# An antibody Fv against the small subunit of nitrite reductase

The surface covered by this antibody Fv, on the small subunit of nitrite reductase (NADH), was made of strands, their neighbouring loops and a little helix. It offered a mixture of nonpolar side chains, charged groups and exposed backbone.

Target sequence: MTLTATHPASAPHAVTGTATASEQAAWHPVCPLDRLEPLWAEAALVAGEQLAVVRLPSDEVLAVSHWDPYANAPVMARGIVGSRQGRPTLASPLHKQVYDLATGQCLTDPALRLATFPVRVRDRIVEVRAA

Starting Fv: VH: QVQLVQSGAEVKKPGASVKVSCKAFGYTFADYVMHWVRQAPGQGLEWVGWIFPEMNVARYAQKFQGRVTMTRDTSISTAYMELSRLRSDDTAVYYCARPDNGVGDDFDSWGQGTMVTVSS VL: DIQMTQSPSSVSASVGDRVTIACQASQYIESFLNWYQQRPGKAPQLLIYAASSLQSGVPSRFSGSGSGTDFTLTINSLQPEDFATYYCQQSFSKYYTFGGGTKLEIK

Folding the sequences together gives this model.
């Protein structure tokens, strides 16, 4: 399922960590909260960024890059959410790298990190702040 | 060192329910998704669903919606699968399986299987 | 659901032979494809993940290839312990599905 202005997966982005945080505070609506199944990552295209968006059972929503830096491919939304000592994680569906969803830090390889993106829920609409 | 030990074989009548257990050893049970997969005699593998023990959230294959419930008891590192309104075509070996590193979508570690026979 | 079609459904081969097993997905699944071996009376075991990545401890005579919709498991120099049924499984959808299996019989 593709959220907001997400195009079909026709062109993976070769993002090399150049995502720029914008102080314009442009919050992009993505979808109603009830469109997200808890613990099912969904792909979204927001302001040119491919994201993996995850609703937790608490209704907190987290967003990380869809691009798996280990696999060099936009696959993270197809991964399965897990945890390490209470911290939510997202594992690559192609490889066994495990990323902390809140920080983006790879727990299985300290050299790797997913970009993270601020998320808020307003009037039951998920909004993401992306450059 | 990961080991999944399942409950013993069950024989049930049509219309009954069965609850299969899967006790985990050698890892932090709550951190890892547990899958359930079944195999009818002489047939292939069929995914039933998964449970995430830490947050007690489960997802089921569409075929089993409304008949399957997956639960767990984290204090004894045990996952459960209950299938209700049993039919003869539910006769199968039911496996629990854990992905490598507990978070992927490959099924790296498997229980020994539990035979469930549904017959009148 | 994504249908996974395996062929052949069974094959007989001799020790030392090269065997190729095919798996076709009903839609594009990129490289989200795993292969399992199931010996008689045992639970399945993961052989290959991500279409071509060999699971730790699996002999190098096993290999996987393909992407998109067409995938292949190859066993070079077949050994007696390779008598088993082999399954592919897609992980592109979170509603996972398996192929129907290929039974490999050693002559």
């Amino acid at each position: 399922m593709t959220l907001t202005a997400t195009h079909p997966a026709s062109a993976p982005h070769a993002v090399t960590g150049t995502a720029t945080a914008s102080e314009q505070a442009a919050w992009h609506p993505v979808c109603p909260l009830d469109r997200l199944e808890p613990l099912w990552a969904e792909a979204a295209l927001v302001a040119g960024e491919q994201l993996a968006v995850v609703r937790l059972p608490s209704d907190e929503v987290l967003a990380v890059s869809h691009w798996d830096p280990y696999a060099n491919a936009p696959v993270m939304a197809r991964g399965i959410v897990g945890s390490r000592q209470g911290r939510p994680t997202l594992a690559s569906p192609l490889h066994k790298q495990v990323y902390d969803l809140a920080t983006g830090q790879c727990l299985t390889d300290p050299a790797l990190r997913l970009a993270t993106f601020p998320v808020r829920v307003r009037d039951r609409i998920v909004e993401v702040r992306a450059a | 060192q990961v080991q999944l030990v399942q409950s013993g074989a069950e024989v049930k009548k049509p219309g009954a329910s069965v609850k299969v257990s899967c006790k985990a050893f050698g890892y932090t049970f709550a951190d890892y998704v547990m899958h359930w997969v079944r195999q009818a005699p002489g047939q292939g593998l069929e995914w039933v669903g998964w449970i995430f023990p830490e947050m007690n959230v489960a997802r089921y294959a569409q075929k089993f919606q409304g008949r399957v419930t997956m639960t767990r008891d984290t204090s004894i590192s045990t996952a459960y699968m209950e299938l209700s309104r049993l039919r003869s075509d539910d006769t199968a070996v039911y496996y629990c399986a854990r992905p490598d590193n507990g978070v992927g979508d490959d099924f790296d570690s498997w229980g020994q299987g539990t035979m469930v026979t549904v017959s009148s | 659901d994504i249908q996974m079609t395996q062929s052949p459904s069974s094959v007989s081969a001799s020790v030392g032979d090269r065997v190729t097993i095919a798996c076709q997905a009903s839609q594009y699944i990129e490289s989200f494809l795993n292969w399992y071996q199931q010996r008689p009376g045992k639970a399945p075991q993961l052989l290959i993940y991500a279409a071509s990545s060999l699971q730790s401890g699996v002999p190098s005579r096993f290999s996987g290839s393909g992407s998109g919709t067409d995938f292949t498991l190859t066993i070079n120099s077949l050994q007696p312990e390779d008598f088993a049924t082999y399954y592919c499984q897609q992980s592109f959808s979170k509603y996972y599905t398996f192929g129907g299996g290929t039974k490999l019989e050693i002559k």

Nothing here was measured: the structures were predicted, and every effect on binding was a computed judgement, drawn from how a model rated the interface. Each mutant was compared with the parent sequence, meaning the best design up to that point. Antibody residues are labelled heavy or light, and numbering runs sequentially along each chain rather than following an antibody scheme.

## Charged residues in CDR-H1, CDR-H2 and CDR-L3

Heavy p.Asp31Ile lowered predicted affinity. In CDR-H1, the aspartate had hydrogen-bonded to target Ser83 and rested against both that residue and target Arg84. An isoleucine side chain cannot form such a bond, which may explain the loss, although the mutant's pose was too uncertain to interpret.

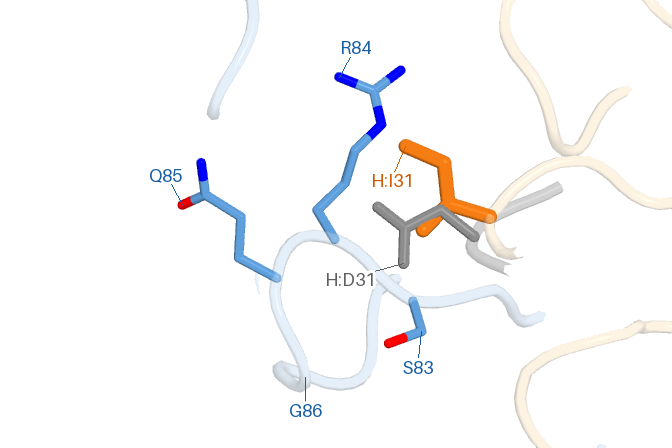
Heavy p.Asp31Ile is shown with the old side chain in gray, the new one in orange, and target Ser83, Arg84, Gln85 and Gly86 in blue. Dashes in these pictures mark polar contacts in a single prediction; only those that persist from model to model count as bonds in the text.

The CDR-H2 mutant heavy p.Arg59Gln scored below the parent sequence. Arginine had formed a salt bridge with target Glu37 and lain against target Trp40. Glutamine is polar but neutral, so the missing charge was a plausible cause. No reliable structure was available to show its contacts.

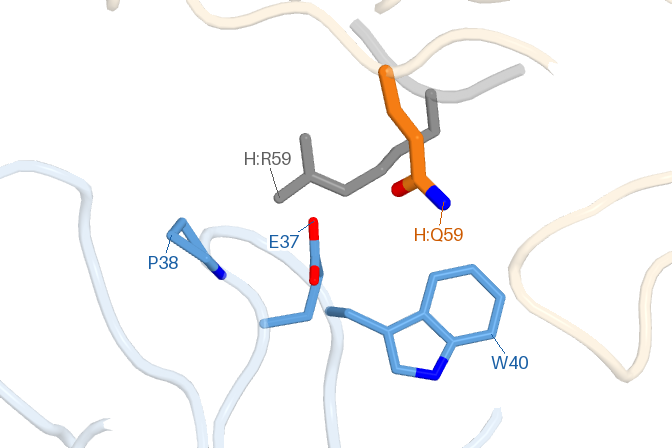
Heavy p.Arg59Gln appears with target Glu37, Pro38 and Trp40.

Light p.Lys94Val underperformed in silico. This CDR-L3 lysine had touched target Trp40 and Arg78 while hydrogen-bonding to the backbone of target Ala41, Ala77 and Gly79. The mutant could not be placed with confidence, but valine lacks both the reach and the amino group that those bonds presumably needed.

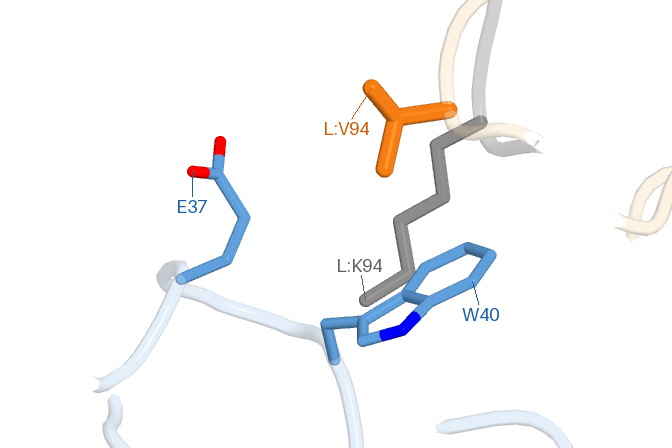
Light p.Lys94Val is drawn with target Glu37 and Trp40, with the old binder laid onto the new pose.

## CDR-H3 and CDR-H2 around target Arg78 and Leu39

With heavy p.Asp105Arg, predicted affinity rose, and the mutant became the parent sequence. The CDR-H3 aspartate had sat against target Ile80 and Pro93, nonpolar neighbours that offer a carboxylate little. Arginine kept the contact with target Ile80, reached target Trp40 and Arg78, and hydrogen-bonded to the backbone of target Arg78 and Gly79. Its length and hydrogen-bond donors probably suited the carbonyls there. Light Glu30 also gained a salt bridge with target Arg78.

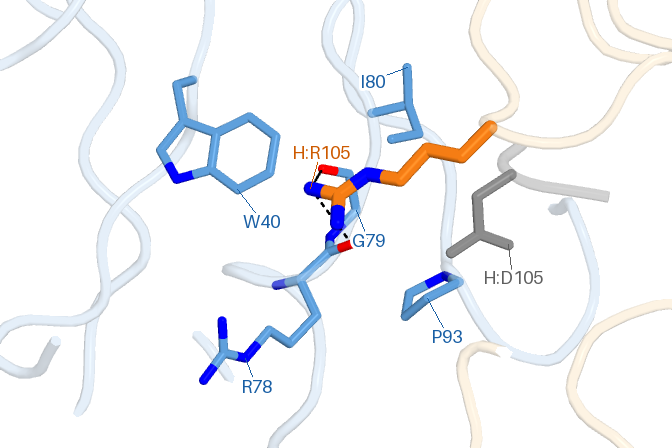
Heavy p.Asp105Arg is shown among target Trp40, Arg78, Gly79, Ile80 and Pro93.

Heavy p.Val57Tyr scored far above the parent sequence and was carried forward. Valine had contacted target Leu39 and Pro57 from CDR-H2. Tyrosine retained both, added target Pro38 and hydrogen-bonded to target Glu37. Aromatic rings sit well against proline and leucine, so fuller coverage of this nonpolar patch likely contributed.

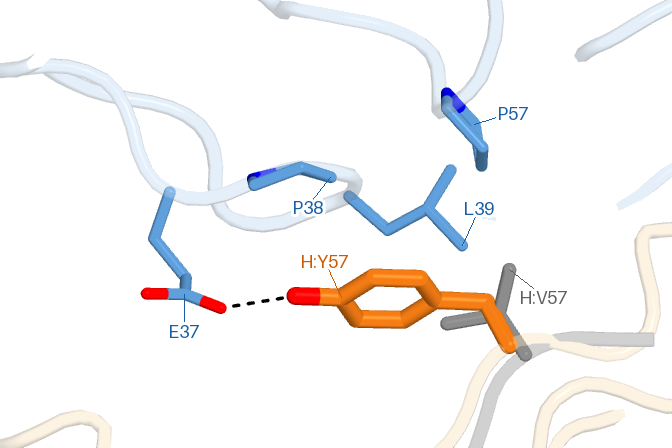
Target Glu37, Pro38, Leu39 and Pro57 accompany heavy p.Val57Tyr.

## The charged residues of CDR-H2

Predicted affinity fell with heavy p.Glu54Ser. Glutamate had simply leaned on target Ser83, whereas serine formed a hydrogen bond to it. These contacts did not explain the decline, and they showed that a new hydrogen bond need not improve a prediction.

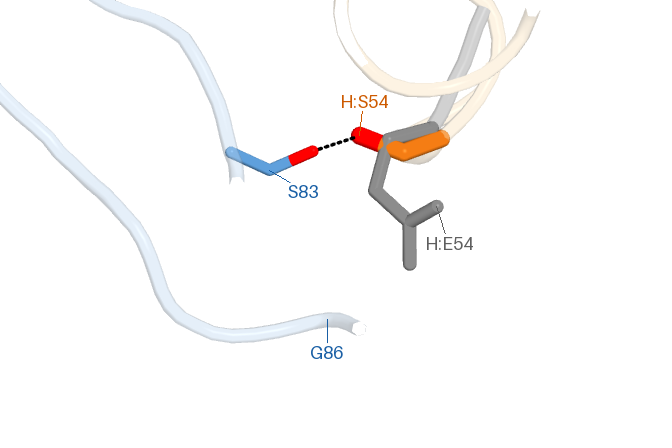
Heavy p.Glu54Ser appears with target Ser83 and Gly86.

Heavy p.Arg59Val underperformed the parent sequence in silico. Arginine had paired with target Glu37 and, in this background, hydrogen-bonded to the backbone of target Pro38. Valine only grazed the glutamate. Since polar and nonpolar neutral replacements had both fared worse, a long, positively charged side chain seemed to matter here.

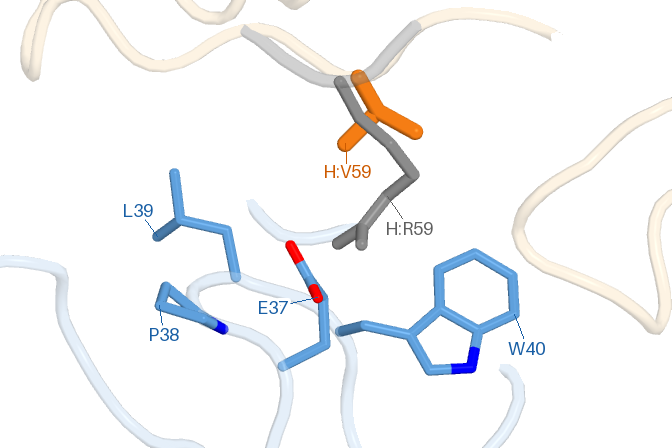
Heavy p.Arg59Val is drawn with target Glu37, Pro38, Leu39 and Trp40.

## The middle of CDR-H3

The mutation heavy p.Gly102Ala reduced predicted affinity. Glycine had made marginal contact with target Ala91. Alanine met target Lys96 instead, while light Phe92 lost its contact with target Arg78. Glycine permits backbone shapes that other residues resist, so even an added methyl group may have disturbed the loop.

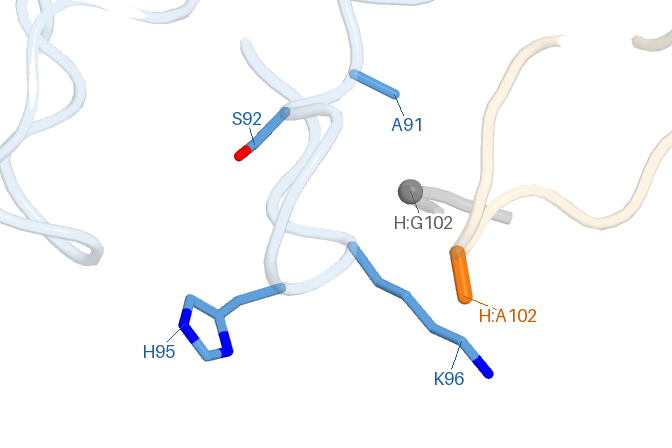
Heavy p.Gly102Ala is shown with target Ala91, Ser92, His95 and Lys96.

Heavy p.Arg105Leu scored below the parent sequence. Arginine had lain against target Trp40, Arg78 and Ile80 and bonded to the backbone of target Ala77, Arg78 and Gly79. Leucine offered only nonpolar contact with target Ile80 and Pro93. Heavy Asp31 and heavy Asn101 gained hydrogen bonds, but heavy Tyr57 and heavy Arg59 each lost an interaction with target Glu37. Arginine's backbone bonds, which neither leucine nor aspartate made, apparently outweighed the nearby positive charge of target Arg78.

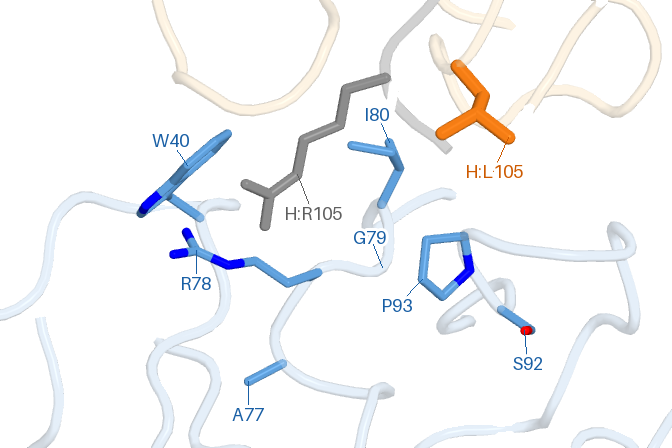
Heavy p.Arg105Leu appears among target residues including Trp40, Arg78, Gly79, Ile80 and Pro93.

## CDR-H2 and CDR-H1 from target Leu39 to Ser83

Reversing a charge through heavy p.Glu54Lys lowered predicted affinity. The side chain's contact moved from target Ser83 to target Gly86, and light Phe92 came away from target Arg78. Glutamate had now outscored both serine and lysine, suggesting a preference for negative charge, though no salt bridge supported that reading.

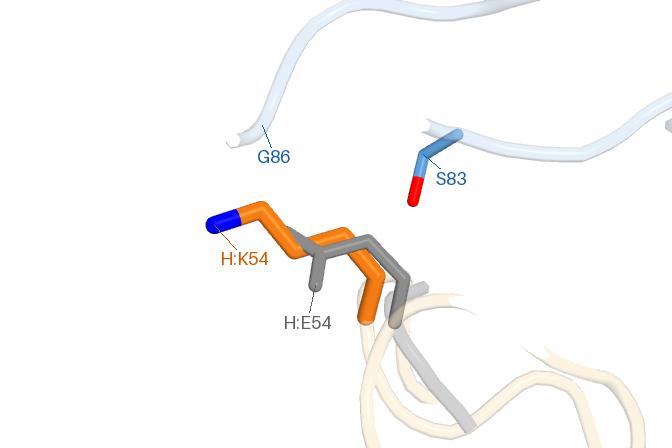
Target Ser83 and Gly86 are drawn with heavy p.Glu54Lys.

Predicted affinity fell steeply with heavy p.Tyr57Pro. Tyrosine had covered target Pro38, Leu39 and Pro57 and bonded to target Glu37, whereas proline scarcely reached target Leu39. The pose shifted, and although some contacts formed elsewhere, heavy Asp31 lost its hold on target Ser83 and heavy Trp50 left target Leu39. Removing the aromatic ring probably did harm, perhaps compounded by proline's constrained backbone.

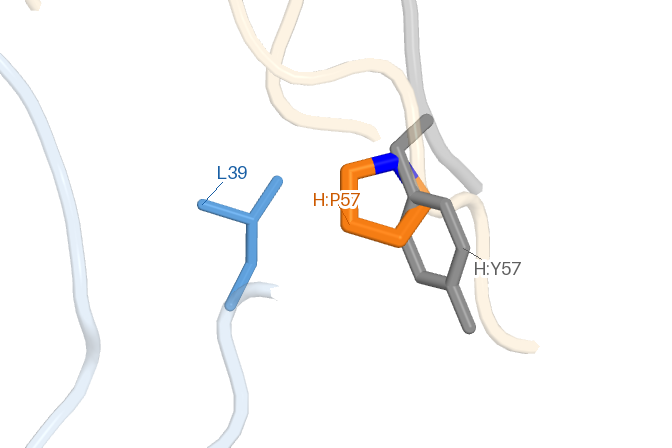
Heavy p.Tyr57Pro is shown with target Leu39, with the old binder laid onto the new pose.

Heavy p.Phe52Arg scored far below the parent sequence. Phenylalanine had nestled against target Leu39, Gly82 and Ser83; arginine instead hydrogen-bonded to the backbone of target Leu39 and Val81. Light Ala50 gained a contact, but heavy Asp31, Trp50 and Met55 each lost one. The site seemed to favor a flat nonpolar face, and the new bonds may not have repaid the cost of drawing a charge out of water.

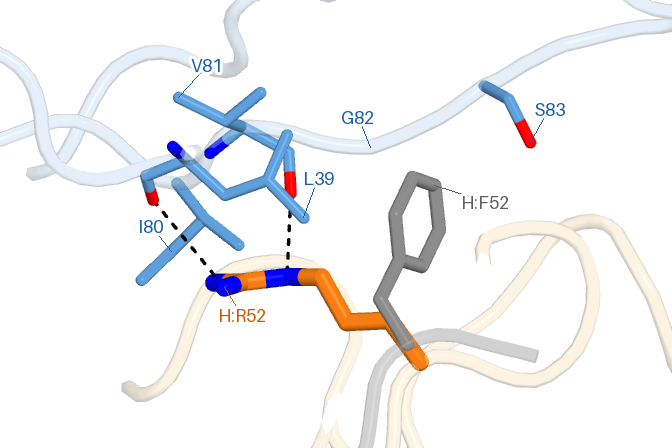
Heavy p.Phe52Arg appears with target Leu39, Ile80, Val81, Gly82 and Ser83.

In silico, heavy p.Asp31Ser underperformed. Aspartate had engaged target Ser83 through side-chain and backbone hydrogen bonds. Serine merely brushed that residue, and heavy Glu54 lost its contact with it too. Together with the isoleucine result, this suggested that polarity alone was insufficient and that the carboxylate's reach or charge mattered.

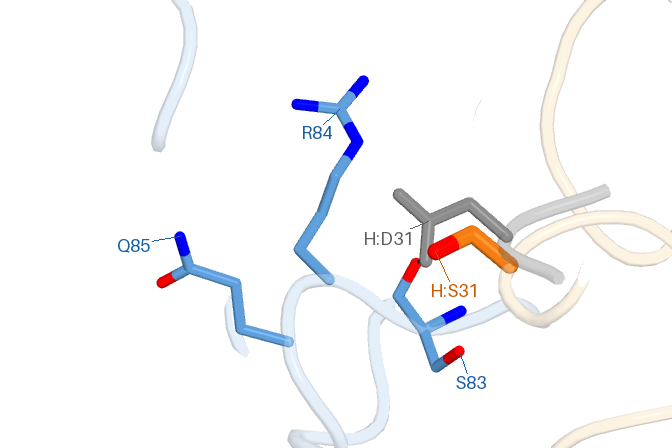
Heavy p.Asp31Ser is drawn with target Ser83, Arg84 and Gln85.

## The heavy chain near target Ile80 and Val81

Heavy p.Gly104Tyr brought predicted affinity down. The CDR-H3 glycine had skimmed target Ile80, Ser92 and Pro93, while tyrosine made only faint contact with target Ile80. The ring found no substantial partner, and its bulk may have been awkward for the loop.

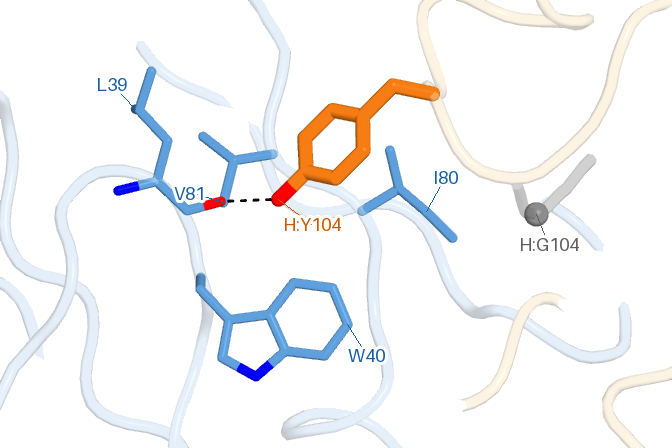
Heavy p.Gly104Tyr appears with target Leu39, Trp40, Ile80 and Val81, with the old binder laid onto the new pose.

Heavy p.Gly104Thr scored about level with the parent sequence, which was retained. Glycine's slight contacts disappeared, and threonine made no consistent ones of its own. The position therefore seemed to contribute little directly, tolerating a modest side chain better than a large ring.

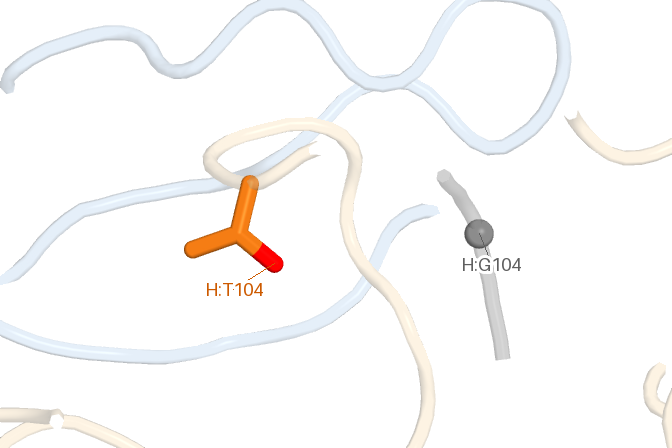
Heavy p.Gly104Thr is shown with the old binder laid onto the new pose and no target residue near enough to draw.

Heavy p.Val33Tyr outperformed the parent sequence by a wide margin in silico and was kept. The CDR-H1 valine had hardly reached target Val81. Tyrosine settled against target Ile80 and Val81 and hydrogen-bonded to the latter's backbone, while the backbone of heavy Asn101 gained a bond to target Arg84. Heavy Asp31 and heavy Arg105 gave up some packing, and heavy Tyr57 lost its bond to target Glu37. A ring tipped with a hydroxyl can satisfy both a strand's nonpolar side chains and its polar backbone, which probably outweighed those losses.

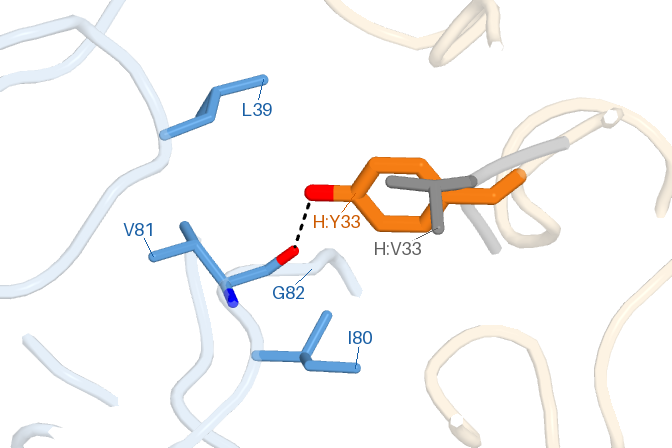
Heavy p.Val33Tyr is drawn with target Leu39, Ile80, Val81 and Gly82.

## The whole interface

The best design combined heavy p.Val33Tyr + p.Val57Tyr + p.Asp105Arg with an unchanged light chain. It scored far above the starting Fv, and its interface was predicted with confidence.

Final Fv: VH: QVQLVQSGAEVKKPGASVKVSCKAFGYTFADYYMHWVRQAPGQGLEWVGWIFPEMNYARYAQKFQGRVTMTRDTSISTAYMELSRLRSDDTAVYYCARPDNGVGRDFDSWGQGTMVTVSS VL: DIQMTQSPSSVSASVGDRVTIACQASQYIESFLNWYQQRPGKAPQLLIYAASSLQSGVPSRFSGSGSGTDFTLTINSLQPEDFATYYCQQSFSKYYTFGGGTKLEIK

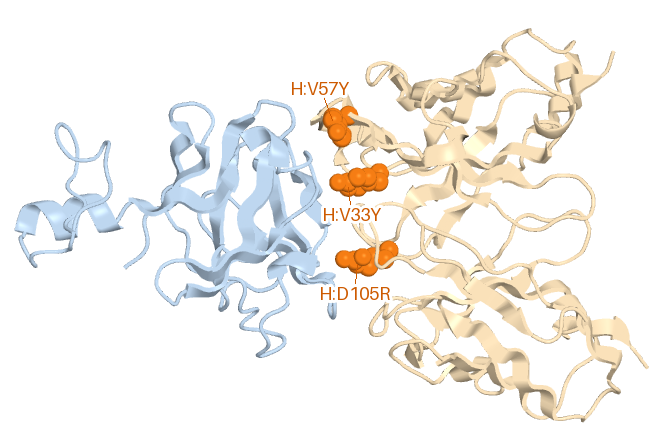
The final complex shows the target in pale blue, the binder in pale orange, and the side chains that differ from the start as orange spheres.

Against this target, the predictions favored aromatic side chains where they could reach nonpolar surface: heavy Tyr33 on target Ile80 and Val81, heavy Phe52 on target Leu39 and Gly82, and heavy Tyr57 on target Pro38, Leu39 and Pro57.

Around those rings they favored particular charged residues: heavy Asp31 at target Ser83, heavy Arg59 paired with target Glu37, and heavy Arg105 reaching the backbone of target Arg78. Light Lys94, which finished beside target Trp40 and paired with target Glu37, was preferred to valine. Heavy Glu54 was also preferred to its replacements, for less evident reasons.

The predictions argued against neutralizing or reversing those charges, replacing the CDR-H2 rings at heavy positions 52 and 57 with arginine and proline respectively, enlarging heavy Gly102, or placing a bulky ring at heavy position 104. Added size was rewarded where it brought both packing and a hydrogen bond to the target.